# Editing a minibinder against an SCP2 domain-containing protein

A valine on one of the target's helices sat at the heart of this binding site, with both helices of the starting binder closing around it. The target was an SCP2 domain-containing protein, and the binder was a minibinder of 78 residues. Every structure and outcome described here was computed, and none was measured at the bench.

Target sequence: MTVQDPQLFIDAFRAALADAEFAALLKERDFSLQFVVTGAADAAFLLDSDGVHEGAPHPASLRLEVQAEALHLVLLGQLGVTQAIVARRLVVKGPVARLRSLADYLPVLGREYARLALAPAAS

Starting binder sequence: SLEARERRLLAQIAALSAQYRAPSRIKARIRAATGGRGRRARGALRFLNRIQQRLLRRVDVLLEILYRVDTAIRRANA

That valine was the target's V86, which lay in a patch with T82, Q83, A87 and the loop residue R88. A second target patch ran from P95 through V96 and A97 to the positively charged R98 and R100. The binder's first helix met the first patch, while its second helix stretched across both. Below, all residues numbered above 78 belong to the target, and the rest to the binder. Each round edited the working design, meaning the best one so far, and was judged against it.

Round 1. The edits were R to D at position 21, L to Y at position 56 and Y to Q at position 67. Engineered into the working design, they loosened predicted binding greatly. The binder's R21 had hydrogen-bonded to the backbone of the target's V86 and rested against R88, L56 had packed on T82 and Q83, and Y67 had lain against R100. The variant could not be placed on the target with confidence, so its new contacts were unknown. Aspartate might seem a good partner for R88, but it is much shorter than arginine and its side chain cannot donate the same hydrogen bond. Any of the three edits could have been responsible.

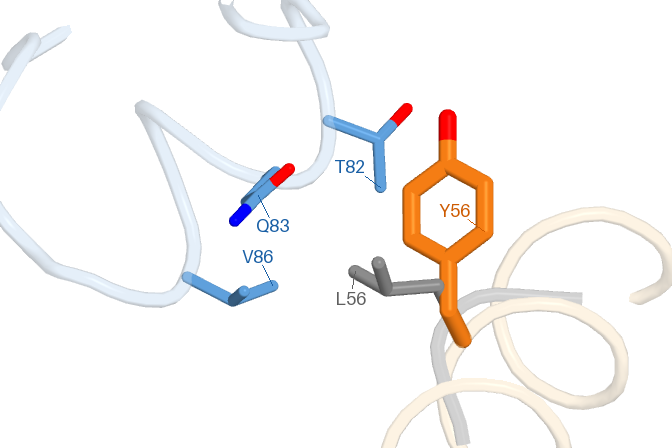
L to Y at binder position 56, overlaid on the earlier design's pose beside target T82, Q83 and V86, with the old side chain gray, the new one orange and target residues blue. The close-ups each come from a single predicted structure, whose polar contacts are dashed; only those that persist from model to model count as bonds in the text.

Round 2. Following R to M at position 21 and D to Y at position 60, predicted binding was sharply reduced. No reliable arrangement of the complex emerged. Methionine removed the positive charge next to the target's R88, but also the group that had bonded to the V86 backbone. Tyrosine put a large ring where the binder's compact D60 had hydrogen-bonded to the target's T82. Losing these polar links may have outweighed any relief from charge repulsion.

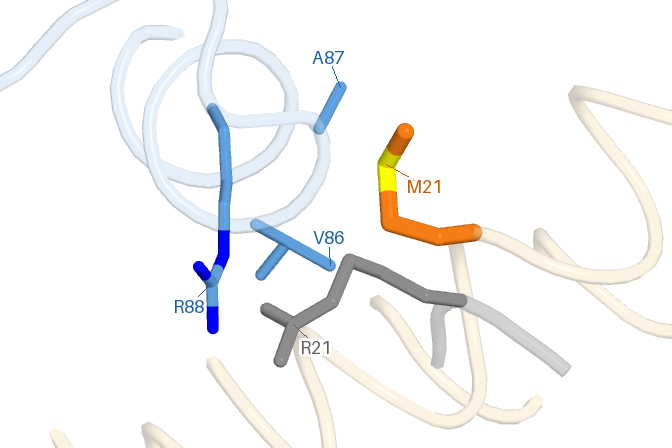
R to M at binder position 21, with target V86, A87 and R88.

Round 3. Within the binder, Y to E at position 20, D to Q at position 60 and E to V at position 64 together caused a large fall in predicted affinity. Y20 had hydrogen-bonded to the target's Q83 while covering V86 and A87, a nonpolar surface that glutamate would suit poorly. Valine could not keep the salt bridge from E64 to the target's R100, and glutamine changed the reach and charge of T82's partner. With the variant's position uncertain, these remained possible causes only.

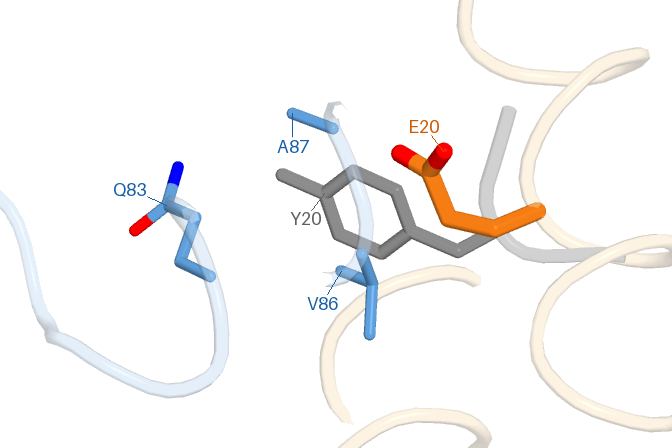
Y to E at binder position 20, overlaid on the earlier design's pose, with target Q83, V86 and A87.

Round 4. Introduced alone, L to Q at position 56 greatly loosened modelled binding. Leucine had packed against the target's T82 and Q83, and with glutamine the binder had no dependable placement. The two side chains are similar in size, so polarity was the likelier problem. Threonine and glutamine are polar residues, yet their methyl and methylene groups offer a surface that a leucine can cover. An amide buried there would give up water, perhaps without finding a new partner.

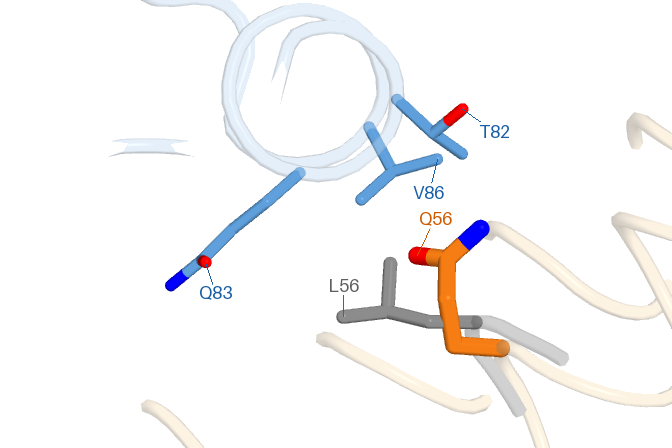
L to Q at binder position 56, overlaid on the earlier design's pose, with target T82, Q83 and V86.

Round 5. Following I to R at position 26, predicted binding was enhanced. Neither side chain on this part of the first helix touched the target consistently, so the contacts did not explain the gain. An effect on the binder's own fold or surface was possible. R26 was carried forward, and in this new working design the binder's L10 also rested on the target's V96.

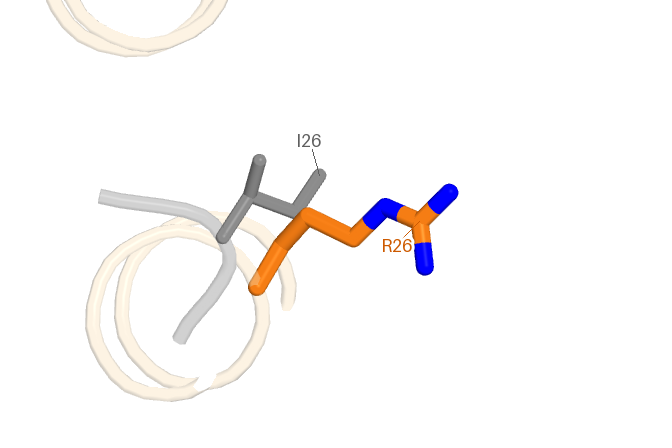
I to R at binder position 26, with no target residue near enough to be drawn.

Round 6. The edits were Y to W at position 20, L to Y at position 66 and Y to F at position 67. Together they decreased the binder's computed affinity by a wide margin. Y20 had bonded to the target's Q83 and covered V86 and A87, L66 had sat on V96 and A97, and Y67 had leaned on R100. The variant found no convincing seat. Aromatic residues are not interchangeable: tryptophan is wider than tyrosine and lacks its hydroxyl, phenylalanine lacks it too, and tyrosine needs more room than leucine. Which difference mattered was unresolved.

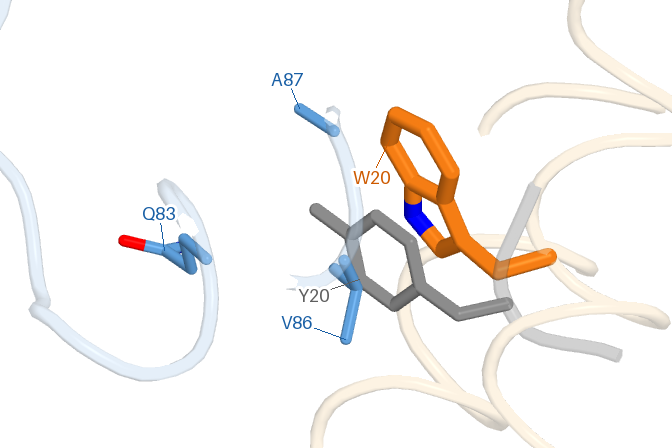
Y to W at binder position 20, with target Q83, V86 and A87.

Round 7. Built into the working design, L to E at position 56, D to L at position 60 and L to M at position 63 markedly loosened predicted binding. L56 had packed on the target's T82 and Q83, D60 had hydrogen-bonded to T82, and L63 had only grazed T82, V96 and L99. No trustworthy complex was obtained. The first two edits reversed the chemistry around T82, putting a charge where there had been nonpolar packing and a hydrocarbon where there had been a hydrogen bond. This echoed round 4, although no edit here was tested separately.

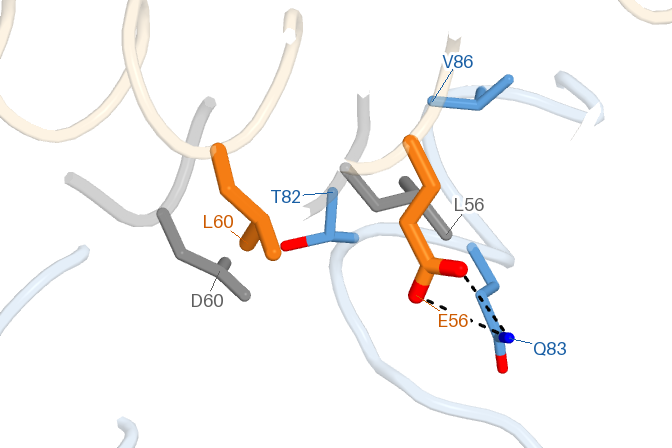
L to E at binder position 56 and D to L at position 60, with target T82, Q83 and V86.

Round 8. Following L to F at position 63, predicted binding was essentially unaltered. Where leucine had brushed the target's T82, V96 and L99, phenylalanine packed against T82. Elsewhere the binder's R21 gained contact with A87 and Y67 with A97, while L10 left V96 and L66 left A97. The larger ring seemed to redistribute the packing without improving it, and the working design kept its leucine.

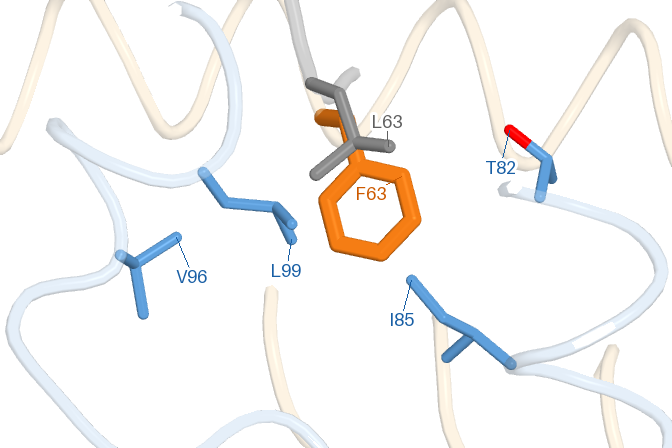
L to F at binder position 63, with target T82, I85, V96 and L99.

Round 9. Within the binder, R to Q at position 5 combined with L to F at position 63 did not appreciably alter predicted affinity. Position 5 made no lasting target contact with either side chain. This time F63 settled against the target's L99 instead of T82, suggesting that the ring had no single preferred niche. Neither edit was kept.

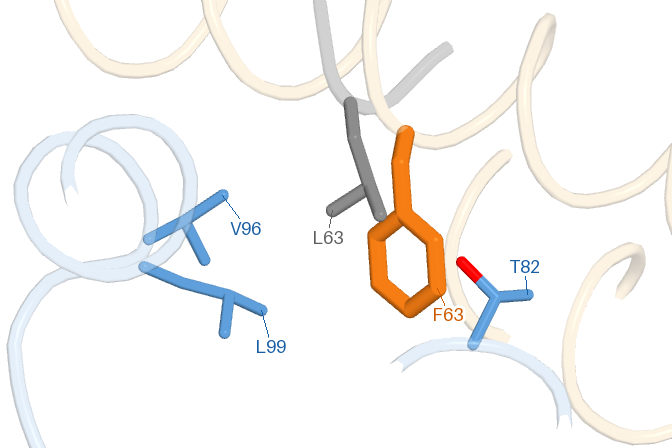
L to F at binder position 63, with target T82, V96 and L99.

Round 10. The edits were L to Q at position 10, L to W at position 56 and L to Q at position 63. Engineered into the working design, they greatly weakened modelled binding. L10 had touched the target's V96, L56 had covered T82 and Q83, and L63 had lain lightly by T82, V96 and L99. The variant's location on the target was left in doubt. The glutamines brought polar groups toward largely nonpolar surface, and tryptophan may have been too bulky for position 56, but their effects could not be separated.

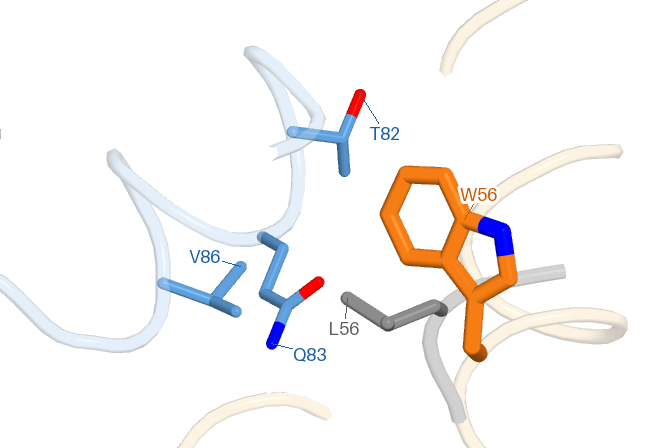
L to W at binder position 56, overlaid on the earlier design's pose, with target T82, Q83 and V86.

Round 11. Following E to D at position 64 and D to Q at position 70, predicted binding was enhanced. The shorter D64 kept the salt bridge to the target's R100. D70 had simply rested against A97, whereas Q70 packed on P95 and hydrogen-bonded to the A97 backbone, a role suited to its longer reach and its amide. The binder's D60 now also formed a salt bridge with R100, L63 packed on R100, and R21 touched A87, while L10 and L66 both left V96. The gain plausibly came from this better polar fit, though it could not be assigned to one edit. Both were carried forward.

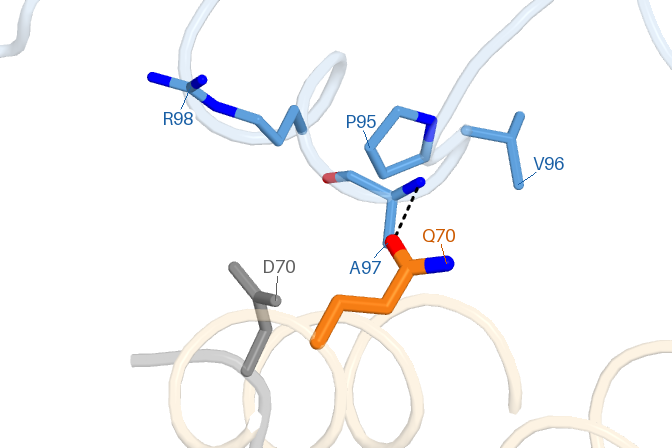
D to Q at binder position 70, with target P95, V96, A97 and R98.

Round 12. Within the binder, E to Y at position 3 and L to F at position 63 decreased predicted affinity. E3 had made no regular target contact, but Y3 lay against the target's R88. L63 had packed on T82 and R100, whereas F63 turned to V96 and L99, and the binder as a whole sat differently. The new contacts therefore belonged to another arrangement and were not additions to the existing interface. The edits were dropped.

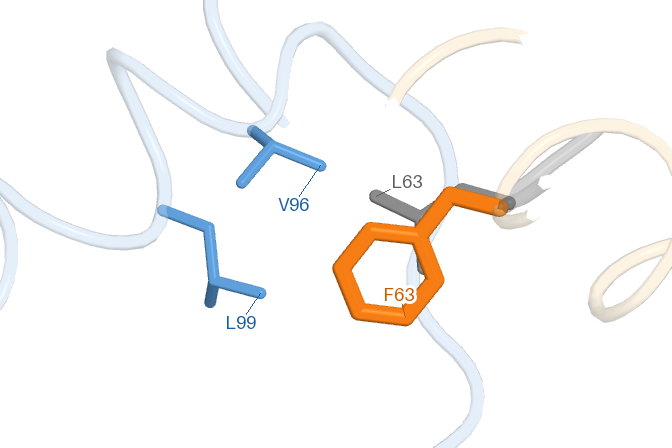
L to F at binder position 63, with the old binder overlaid on the new pose, beside target V96 and L99.

Round 13. Placed in the working design, D to A at position 60 and R to F at position 74 loosened computed binding severely. D60 had linked the two target patches by hydrogen-bonding to T82 and pairing with R100, and an alanine side chain can do neither. R74 had packed against the target's R98 despite their shared positive charge. The variant yielded no credible complex. Losing D60 was a plausible cause, but the phenylalanine could not be cleared.

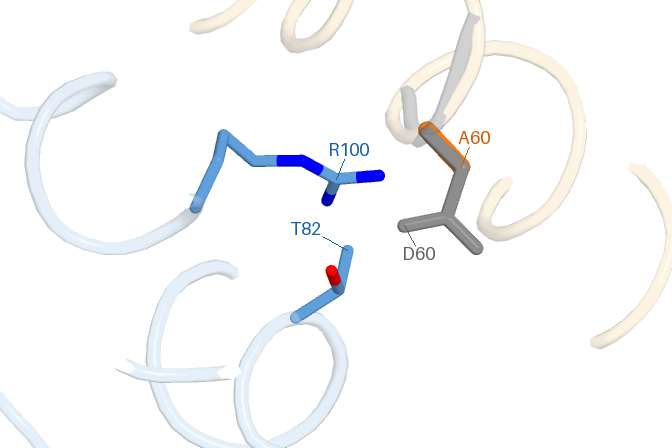
D to A at binder position 60, overlaid on the earlier design's pose, with target T82 and R100.

Round 14. Following A to R at position 18, A to G at position 22 and P to A at position 23, predicted binding was enhanced. None of these positions held a steady contact with the target before or after, so the contacts offered no explanation. They lay close to the binder's Y20 and R21, and exchanging a proline and adding a glycine can change local backbone geometry, so an indirect effect was conceivable. All three entered the working design.

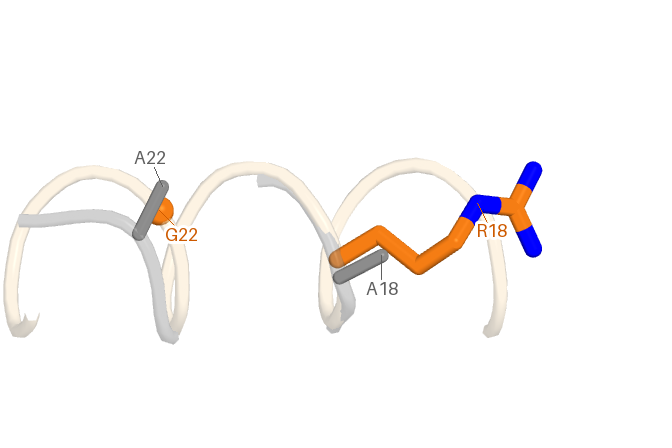
A to R at binder position 18 and A to G at position 22, with no target residue near enough to be drawn.

Round 15. Within the binder, L to F at position 63 on its own greatly decreased predicted affinity. Leucine had packed on the target's R100, while phenylalanine reached V92, V96 and L99 with the binder in a different pose. The same edit had been neutral in round 8, when L63 only skimmed the target. The edits adopted since then had apparently produced a fit that no longer accommodated the ring. An edit's effect depended on the design that received it.

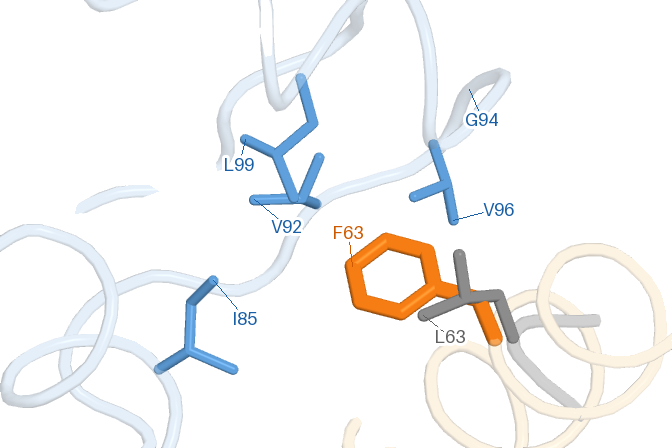
L to F at binder position 63, with the old binder overlaid on the new pose, beside target I85, V92, G94, V96 and L99.

Round 16. The edits were L to I at position 56, L to F at position 63 and Q to M at position 70. Engineered into the working design, they loosened predicted binding greatly. I56 kept leucine's contacts with the target's T82, Q83 and V86. F63 exchanged R100 for T82, V96 and L99, and M70 packed on V96 and A97 without glutamine's backbone hydrogen bond or its contact with P95. The binder's Y20 gained packing on Q83 and L66 moved from A97 to V96, but D60 lost its salt bridge to R100 and Y67 left R98. Since F63 alone had been so costly, little could be concluded about the other two edits.

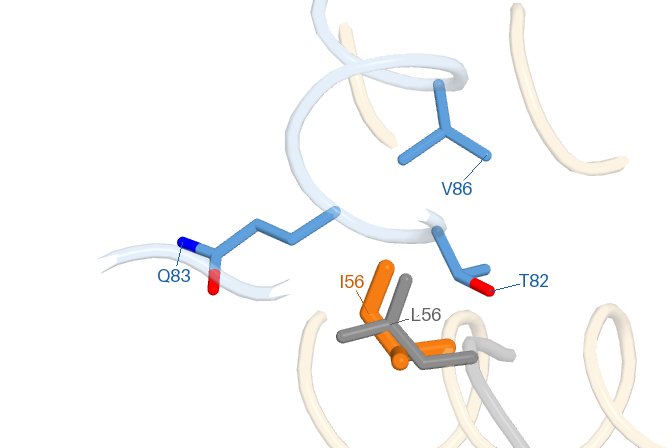
L to I at binder position 56, with target T82, Q83 and V86.

Round 17. Following E to R at position 6 and L to F at position 63, predicted binding was strongly reduced. Position 6 had no stable target contact in either form. F63 gave up leucine's packing on the target's R100 and only grazed T82, V96 and L99. The binder's L66 and Q70 picked up V96, but once again D60 parted from R100, L66 from A97 and Y67 from R98. The repeated pattern suggested that the ring disturbed the second helix's fit around R100.

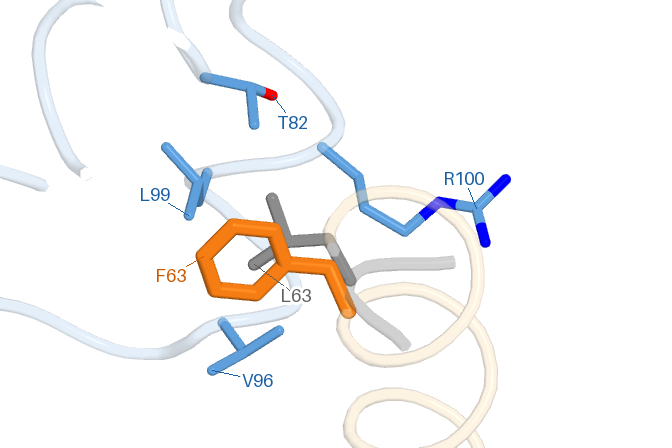
L to F at binder position 63, with target T82, V96, L99 and R100.

The best design overall was the one from round 14. It carried R18, G22, A23, R26, D64 and Q70, its modelled interface was confident, and its predicted binding was far better than that of the starting design.

Final binder sequence: SLEARERRLLAQIAALSRQYRGASRRKARIRAATGGRGRRARGALRFLNRIQQRLLRRVDVLLDILYRVQTAIRRANA

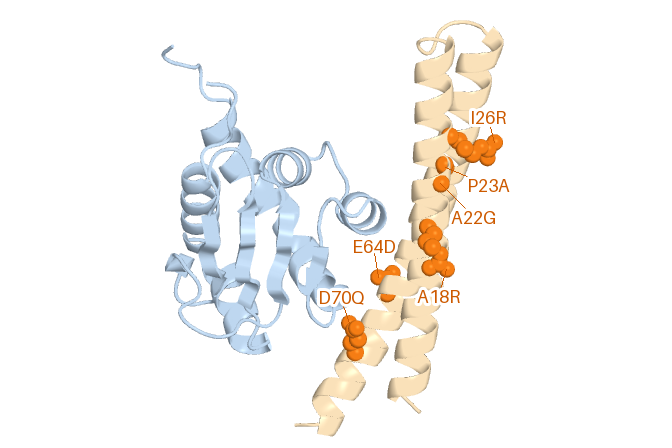
The whole final complex, with the target pale blue, the binder pale orange and side chains that differ from the start shown as orange spheres.

At the first target patch, the predictions favored enclosing V86 with the binder's S17, Y20, R21, L56 and V59. Position 56 had the clearest requirement, a nonpolar side chain such as leucine against T82, Q83 and V86. Tyrosine at position 20 supplied both a covering ring and a hydrogen bond to Q83, and arginine at position 21 reached the V86 backbone, although neither position was ever edited alone.

At the second patch, the predictions favored short acidic side chains at binder positions 60 and 64 to pair with R100, with D60 also bonding to T82 and a leucine at position 63 packed against R100. L66 and Y67 covered A97, and a glutamine at position 70 reached P95 and the A97 backbone. The arginines and backbone edits away from the interface were also favored, for reasons the contacts did not reveal.

The predictions argued against a polar residue at position 56, and against phenylalanine at position 63 once the fit around R100 had formed. Every variant that replaced D60 also fared badly, though always alongside other edits. The same held for R21 and R74, so their closeness to the target's R88 and R98 was not in itself sufficient reason to remove them.